Researcher: The target is small ribosomal subunit protein bS6 from a Spirochaetota bacterium: MNKYELIVILRPSDKLESLKEKVREILKKNQVVIESDDPWGIRSLAYTIDRANDGYYEYFIAQINPTAVSNIIAEFRLQPDILRYLFVKLPTLSKTA

The starting design is an antibody Fv, numbered sequentially along each chain: VH: EVQLVESGGGLVQPGGSLRLSCAASGFDFSDVSMNWVRQAPGKGLEWVSYISEDGSKIYYADSVKGRFTISRDNAKNSLYLQMNSLRAEDTAVYYCARAREYEFPRSHFYTIDYWGQGTLVTVSS VL: DIVMTQSPLSLPVTPGEPASISCRSSQSLLNSEGTDLLDWYLQKPGQSPQLLIYLAEFRYSGVPDRFSGSGSGTDFTLKISRVEAEDVGVYYCMQTYGLPTFGQGTRLEIK

This is the structural model for those sequences.
């Protein structure tokens, strides 16, 4: 298990709530342990993605098995309304801290 | 508290050598890649060198290649820069900087997310 | 080498007004994963640089929401919606598509 920052950008449509649930379902299926979940909400995209100019941004801090990351990416790619995602490996805090 | 503390800077003559150290605390040093970045007095930032978490990937700027050697000792939470054949243009504040890595198997890129206070190296006759 | 060009190089701003800084690269920074490899830093007077925006658009933890980044490919913009006195310093863009290079810096000053 490694600590990750996971950023997910979703298409802001009337299906947004079911898509949020789908994201969480994919994470749970891959044994992800969510430590924090921070919805940033709808924001302008840095560039147009699949004709969307806005996206719904959600920020997770989570424990993820590094071998599961490729599986999560493959499942996210099957969801056309998941516009973008980023996995950032975070350093663990020192025990002396 | 995340800290990066550089040391080993000073005055040295052209052609001389100097070894910089950077002590890391407040995080697991072996989980991050590390960089040296320098800034000549009154000038902009110039990247110098990179070393991966386990030391398996090392890169240098062309301006220092063959003269500088980056290394790390994860047991001591320390980063080093051995600087040989120093020139006047190497005069700068040298920053130790950590980077966070991204999990993409076919792409290697990183973001420097924390910088030390810097140590001044002056190369002057 | 990827050349990073910032404009303006000097930016005097009245407190409370917006500011905008441009960064242009000599080649596209958009990688095959759809990510622009462009970060923004602020160096306040007498301090080391600090990360503001990573991968063109993401605000680093603890950075006020008046800072935002946009752009893709070769053209990037950092915006400050309402400049405060604490925002004074030199702003740098940096790419990691190749061996890292910085823009020349933009000095933001209160006038």
């Amino acid at each position: 298990m490694n600590k990750y920052e996971l950023i997910v950008i979703l298409r802001p449509s009337d299906k947004l709530e079911s898509l949020k649930e789908k994201v969480r379902e994919i994470l749970k299926k891959n044994q992800v342990v969510i430590e924090s979940d921070d919805p940033w909400g709808i924001r302008s995209l840095a560039y147009t993605i699949d004709r969307a100019n806005d996206g719904y941004y959600e920020y997770f801090i989570a424990q993820i098995n590094p071998t599961a990351v490729s599986n999560i990416i493959a499942e996210f790619r099957l969801q056309p309304d998941i516009l973008r995602y980023l996995f950032v490996k975070l350093p663990t805090l020192s025990k002396t801290a | 508290e995340v800290q990066l503390v550089e040391s080993g800077g000073g005055l040295v003559q052209p052609g001389g050598s100097l070894r910089l150290s950077c002590a890391a605390s407040g995080f697991d040093f072996s989980d991050v890649s590390m960089n040296w970045v320098r800034q000549a007095p009154g000038k902009g930032l110039e990247w110098v060198s990179y070393i991966s978490e386990d030391g398996s990937k090392i890169y240098y700027a062309d301006s220092v290649k063959g003269r500088f050697t980056i290394s790390r000792d994860n047991a001591k939470n320390s980063l080093y820069l051995q600087m040989n054949s120093l020139r006047a243009e190497d005069t700068a504040v040298y920053y130790c900087a950590r980077a966070r890595e991204y999990e993409f198997p076919r792409s290697h890129f990183y973001t420097i997310d924390y910088w030390g206070q810097g140590t001044l190296v002056t190369v002057s006759s | 080498d990827i050349v990073m060009t910032q404009s303006p190089l000097s930016l005097p701003v009245t407190p409370g007004e917006p500011a905008s800084i441009s960064c242009r690269s000599s080649q596209s920074l958009l990688n095959s994963e759809g990510t622009d490899l462009l970060d923004w830093y602020l160096q306040k007077p007498g301090q080391s640089p600090q990360l503001l925006i990573y991968l063109a658009e993401f605000r680093y933890s603890g950075v006020p929401d008046r800072f935002s980044g946009s752009g893709s490919g070769t053209d990037f913009t950092l915006k400050i919606s309402r400049v405060e006195a604490e925002d004074v310093g030199v702003y740098y863009c940096m790419q990691t598509y190749g061996l890292p290079t910085f823009g020349q810096g933009t000095r933001l000053e209160i006038k």

How does it sit?

Modeller: Heavy CDR-H3 pairs backbones with the target strand at F87 and K89, while CDR-H1 follows the target loop at P91 and T92. Light CDR-L2 covers the target's sheet around I7, Y57 and L86, and CDR-L1 reaches target Y47. All structures and effects on binding here are computed predictions, not measurements.

Researcher: Heavy D31 touches target P91 and hydrogen-bonds to T92; light T35 grazes target R84 and L86. Does heavy D31→E/light T35→F make the binder stickier?

Modeller: Yes, it is predicted to be stickier, and becomes the running best. Heavy E31 keeps the bonds to target T92 and reaches K89, while light F35 rests against target R84 and L86. Light E57 loses its salt bridge to target R84. Fuller packing probably helps, though either edit could be responsible.

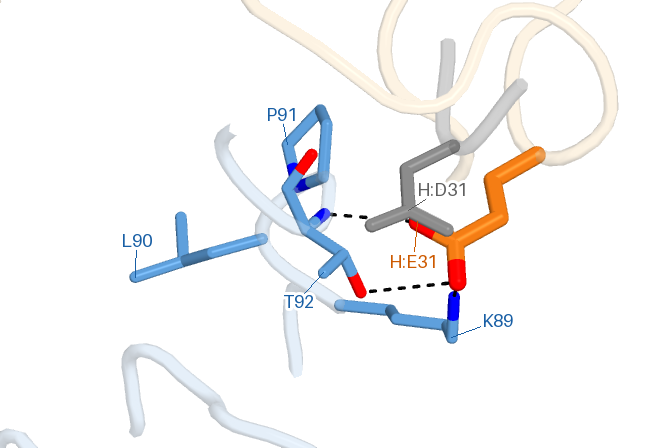
Heavy D31→E beside target K89 to T92, with the old side chain gray, the new one orange and target residues blue. Only one of the repeated predictions is pictured each time, with dashes for its possible hydrogen bonds; the description keeps to bonds found in a majority of the models.

Researcher: Heavy P105 brushes target I73, and light L55 lies against target L86. Is heavy P105→L/light L55→I a stronger binder, a weaker one, or unchanged?

Modeller: Weaker, as modelled, so both edits are dropped. Light I55 still meets target L86, which heavy L105 only skims. Despite gains elsewhere, light E33 loses its salt bridge to target R77. Removing proline may loosen CDR-H3.

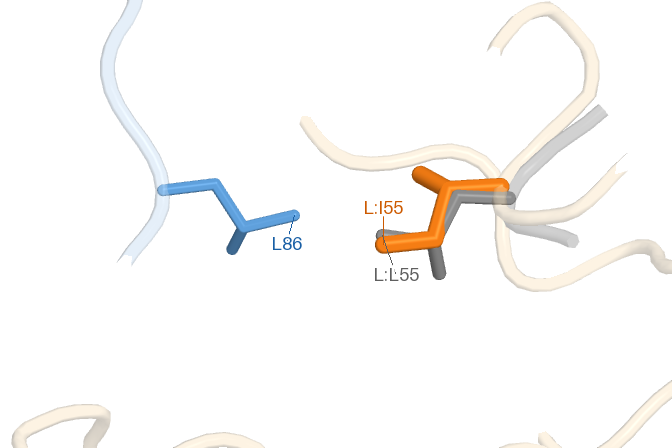
Light L55→I beside target L86.

Researcher: Heavy G26 bonds to target S94's backbone, heavy V32 touches target P91, and light F58 covers target I7, W40 and Y57. Does heavy G26→P/heavy V32→G/light F58→P weaken or strengthen binding?

Modeller: It greatly weakens predicted binding, leaving no reliable placement. Prolines restrict the backbone and two packing side chains disappear, so several causes are plausible.

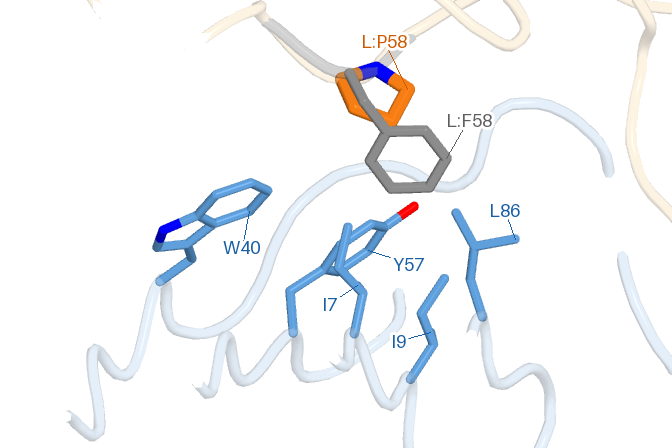
Light F58→P, overlaid on the earlier pose, with target I7, W40 and Y57.

Researcher: Heavy D28 pairs backbones with target T92; heavy F109 and light T96 make no lasting contact. What affinity change is expected for heavy D28→Q/heavy F109→D/light T96→S?

Modeller: A predicted increase, making this the running best. Heavy Q28 keeps the backbone bond, the other two stay off the target, and heavy R98 now meets target P91. These contacts do not clearly explain the gain.

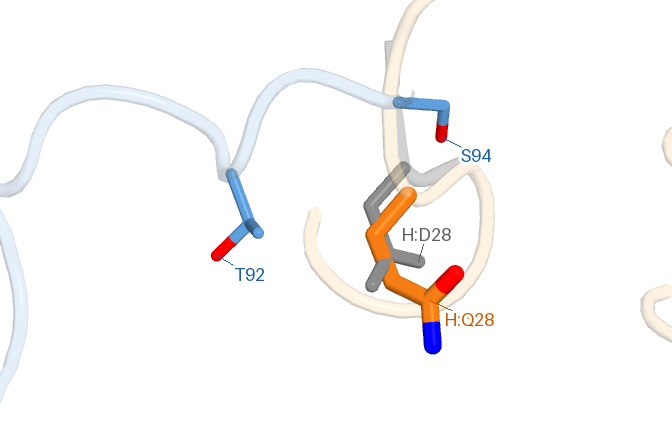
Heavy D28→Q near target T92 and S94.

Researcher: Heavy R98 touches target P91, and light Y54 hydrogen-bonds to target E5. Does heavy R98→T/light Y54→I make it stickier?

Modeller: No, far less sticky in the prediction. Neither replacement keeps hold of the target, and heavy V32 slips off target P91. Isoleucine has no hydroxyl to offer target E5, which may account for part of the loss.

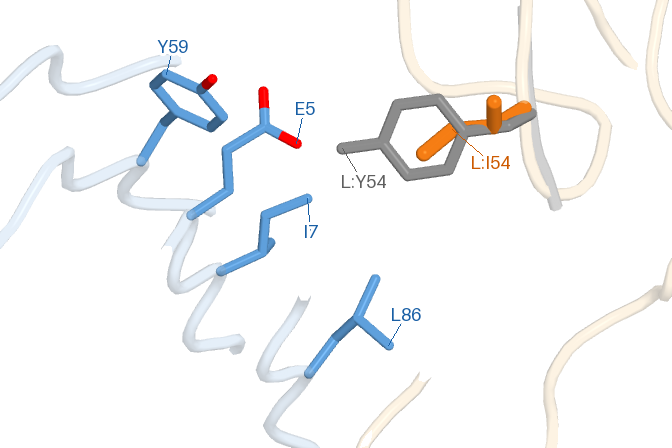
Light Y54→I near target E5, I7 and L86.

Researcher: Heavy Q28 makes the backbone bond to target T92. Where does heavy Q28→N belong: stronger, weaker or no change?

Modeller: With the predicted weaker binders, so glutamine stays. The bond survives, but heavy G26 loses its own to target S94. Asparagine, short like the original aspartate, may favor a different loop shape.

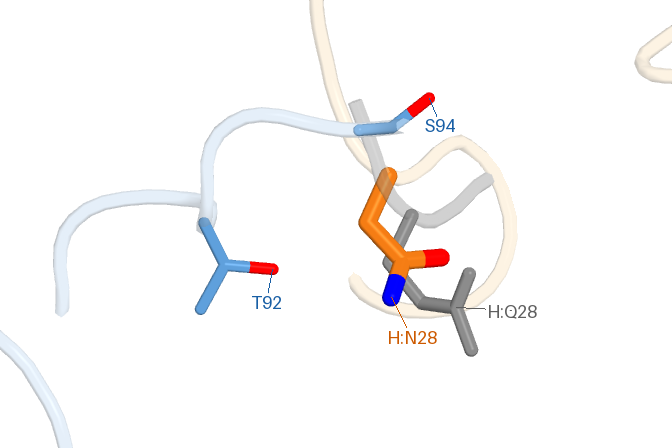
Heavy Q28→N near target T92 and S94.

Researcher: Heavy E31 forms a salt bridge with target K89 and bonds to T92; light F35 covers target R84 and L86. Does heavy E31→D/light F35→Y weaken or strengthen binding?

Modeller: It sharply weakens modelled binding, and no dependable pose emerges. The shorter acid may miss the lysine, or the added hydroxyl may fit poorly.

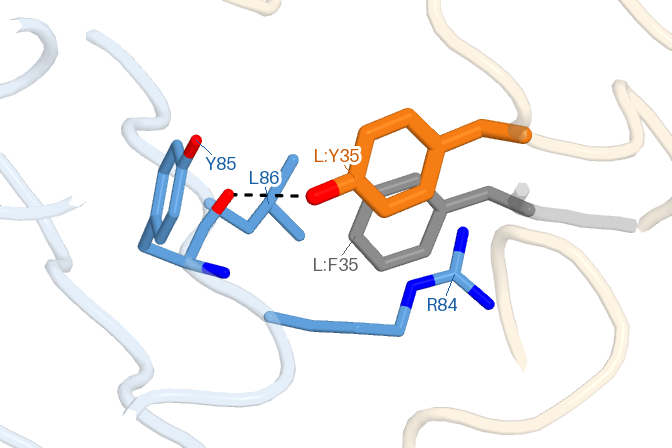
Light F35→Y beside target R84, Y85 and L86.

Researcher: Heavy F27 skims target P91 through S94, and light F35 sits on target R84 and L86. What affinity change is expected for heavy F27→R/light F35→V?

Modeller: A large predicted decrease, with the complex too uncertain to read. Valine may be too small to replace the ring, and arginine could disturb CDR-H1.

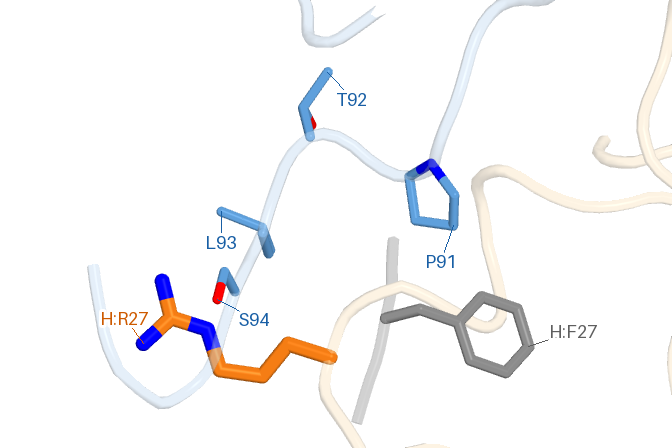
Heavy F27→R alongside target P91 to S94.

Researcher: Heavy E103 pairs backbones with target F87 and touches Y4. Heavy E31 holds target K89 and T92, and light F35 target R84 and L86. Is heavy E31→S/heavy E103→F/light F35→D stickier?

Modeller: No, it is computed to be much less sticky, without a trustworthy placement. Every variant replacing light F35 fares badly, suggesting that its ring matters, though none changes it alone.

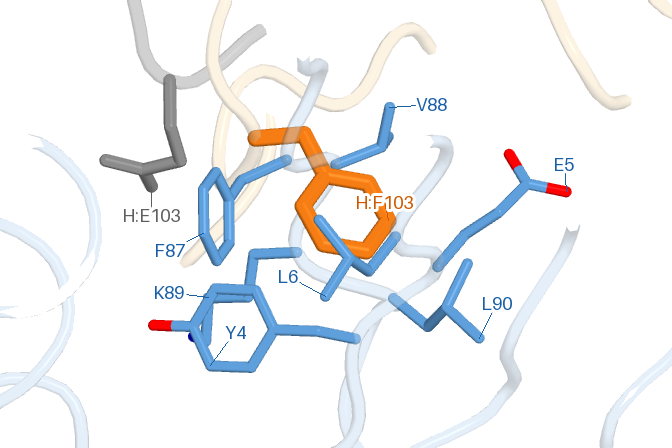
Heavy E103→F, overlaid on the earlier pose, with target Y4, F87 and K89.

Researcher: Light F58 lies on target I7, Y57 and L86. Is light F58→Y stronger, weaker or unchanged?

Modeller: Much weaker, by prediction. The tyrosine meets target I7, I9 and L86 but leaves Y57, and light-chain packing against target A46 and Y47 diminishes. A hydroxyl probably suits this greasy patch poorly and shifts the chain.

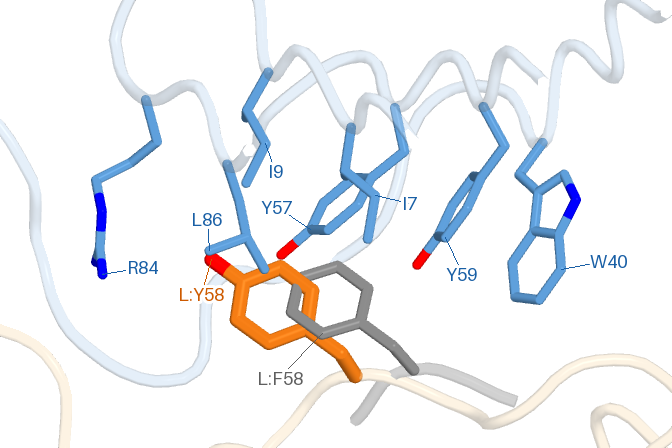
Light F58→Y among target I7, I9, Y57 and L86.

Researcher: Heavy R100 forms a salt bridge with target E5 and touches V88. Does heavy R100→Y weaken or strengthen binding?

Modeller: Neither; predicted binding is about steady, and the running best stands. Tyrosine hydrogen-bonds to target E5 and lies against V88 and L90, perhaps offsetting the lost charge pair.

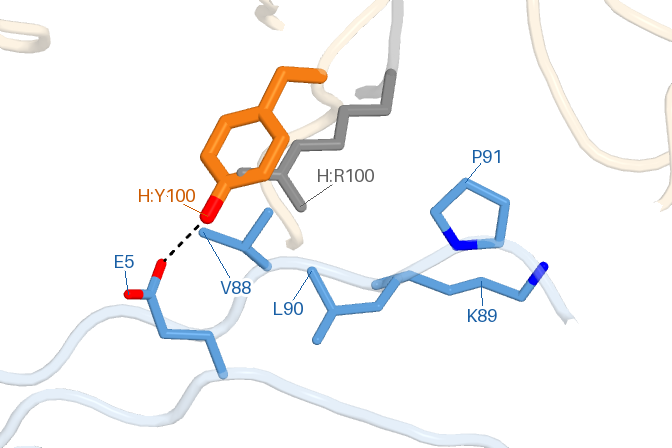
Heavy R100→Y beside target E5, V88 and L90.

Researcher: Heavy V32 touches target P91, and light Y54 bonds to target E5. What is the expected affinity change for heavy V32→I/light Y54→L?

Modeller: A large computed decrease. Heavy I32 still reaches target P91, but light L54 makes no lasting contact. Losing the tyrosine's hydrogen bond is again a likely cause, although both variants lacking it carry another edit.

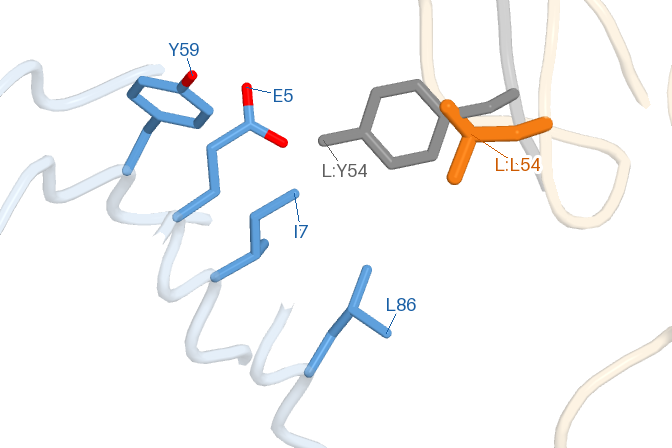
Light Y54→L near target E5, I7 and L86.

Researcher: Back at heavy R100, against target E5 and V88, does heavy R100→L make the binder stickier?

Modeller: Yes, stickier as modelled, and it becomes the running best. Leucine gives up the salt bridge and nestles against target V88 and P91, while heavy R98 leaves that proline. Compact nonpolar packing seems worth more here than reaching target E5, as arginine and tyrosine do.

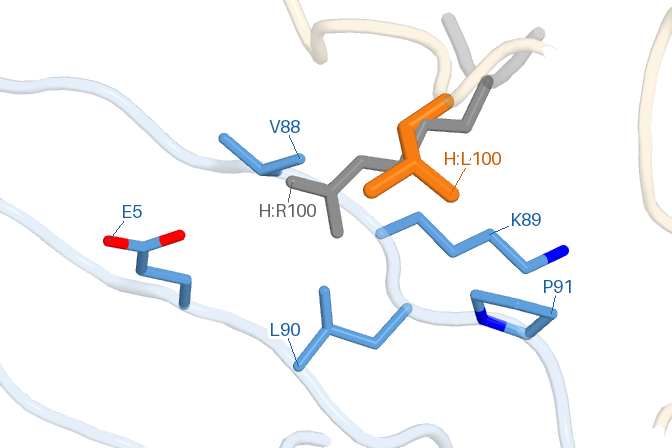
Heavy R100→L beside target E5, V88 and P91.

Researcher: Heavy H108 has no regular contact with the target. Is heavy H108→D stronger, weaker or unchanged?

Modeller: Essentially unchanged in the prediction, so histidine stays. Aspartate also sits clear of the target, which probably explains the tolerance.

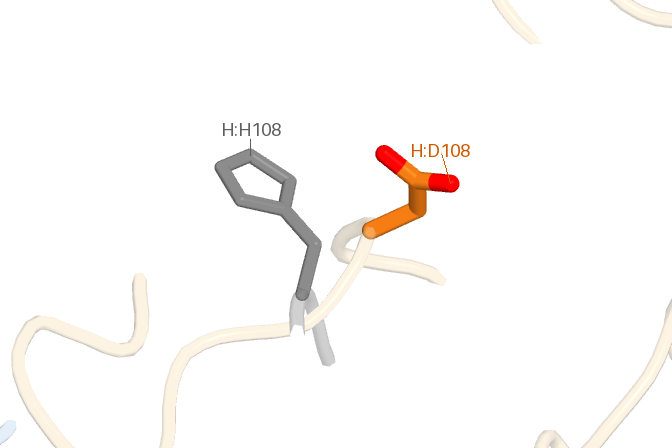
Heavy H108→D, with no target residue close enough to draw.

Researcher: Heavy V32 meets target P91, and light F58 now covers target I7, Y57, Y59 and L86. Does heavy V32→T/light F58→Y weaken or strengthen binding?

Modeller: It is predicted to weaken it greatly. Heavy T32 keeps its contact, but light Y58 loses both target tyrosines. Since light F58→Y fares badly alone, it is the likelier cause.

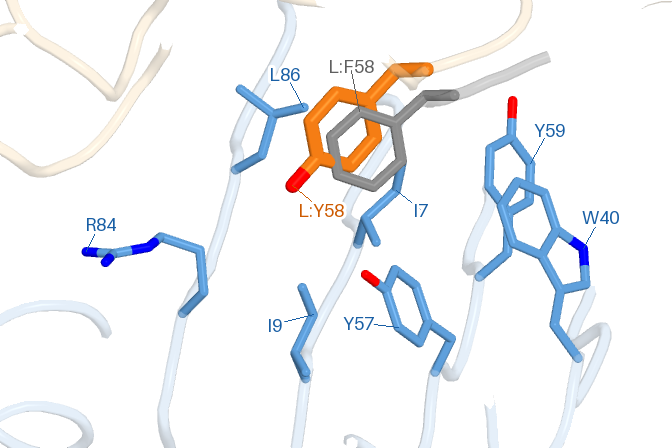
Light F58→Y among target I7, Y57, Y59 and L86.

Researcher: Heavy F104 rests on target L86, light N31 makes no lasting contact, and light E33 grazes target R77 and R84. What affinity change is expected for heavy F104→I/light N31→I/light E33→D?

Modeller: A large predicted decrease. Heavy I104 still touches target L86, and light D33 makes a backbone hydrogen bond to target R84, so the contacts leave the drop unexplained.

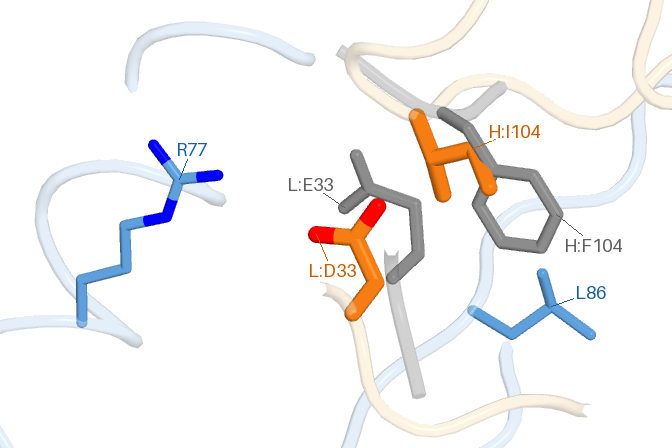
Heavy F104→I/light E33→D with target R77 and L86.

Researcher: Which design is best overall?

Modeller: The one carrying heavy D28→Q/D31→E/R100→L/F109→D and light T35→F/T96→S. It has a confidently modelled interface and is predicted to bind far better than the start: VH: EVQLVESGGGLVQPGGSLRLSCAASGFQFSEVSMNWVRQAPGKGLEWVSYISEDGSKIYYADSVKGRFTISRDNAKNSLYLQMNSLRAEDTAVYYCARALEYEFPRSHDYTIDYWGQGTLVTVSS VL: DIVMTQSPLSLPVTPGEPASISCRSSQSLLNSEGFDLLDWYLQKPGQSPQLLIYLAEFRYSGVPDRFSGSGSGTDFTLKISRVEAEDVGVYYCMQSYGLPTFGQGTRLEIK

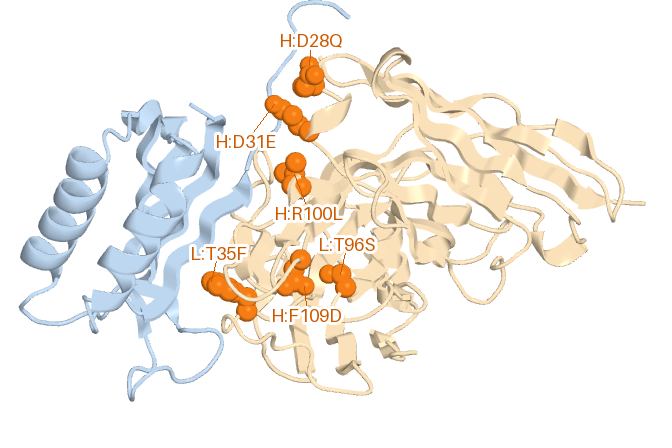
The final complex, target pale blue and binder pale orange, with side chains that differ from the start as orange spheres.

Researcher: What does this target want from a binder?

Modeller: The predictions favor backbone pairing plus nonpolar packing. Heavy E101 and E103 pair with the target strand at K89 and F87, and heavy G26 and Q28 with the target loop at S94 and T92.

Single edits support leucine at heavy 100 against target V88 and P91, phenylalanine over tyrosine at light 58 on the target's sheet, and glutamine over asparagine at heavy 28. Combined edits suggest, less firmly, phenylalanine at light 35 over target R84 and L86, glutamate at heavy 31 by target T92, and tyrosine at light 54 to bond with target E5.

The predictions argue against adding a hydroxyl at light 58, and probably against replacing the rings at light 35 and 54 or putting prolines into the contact loops.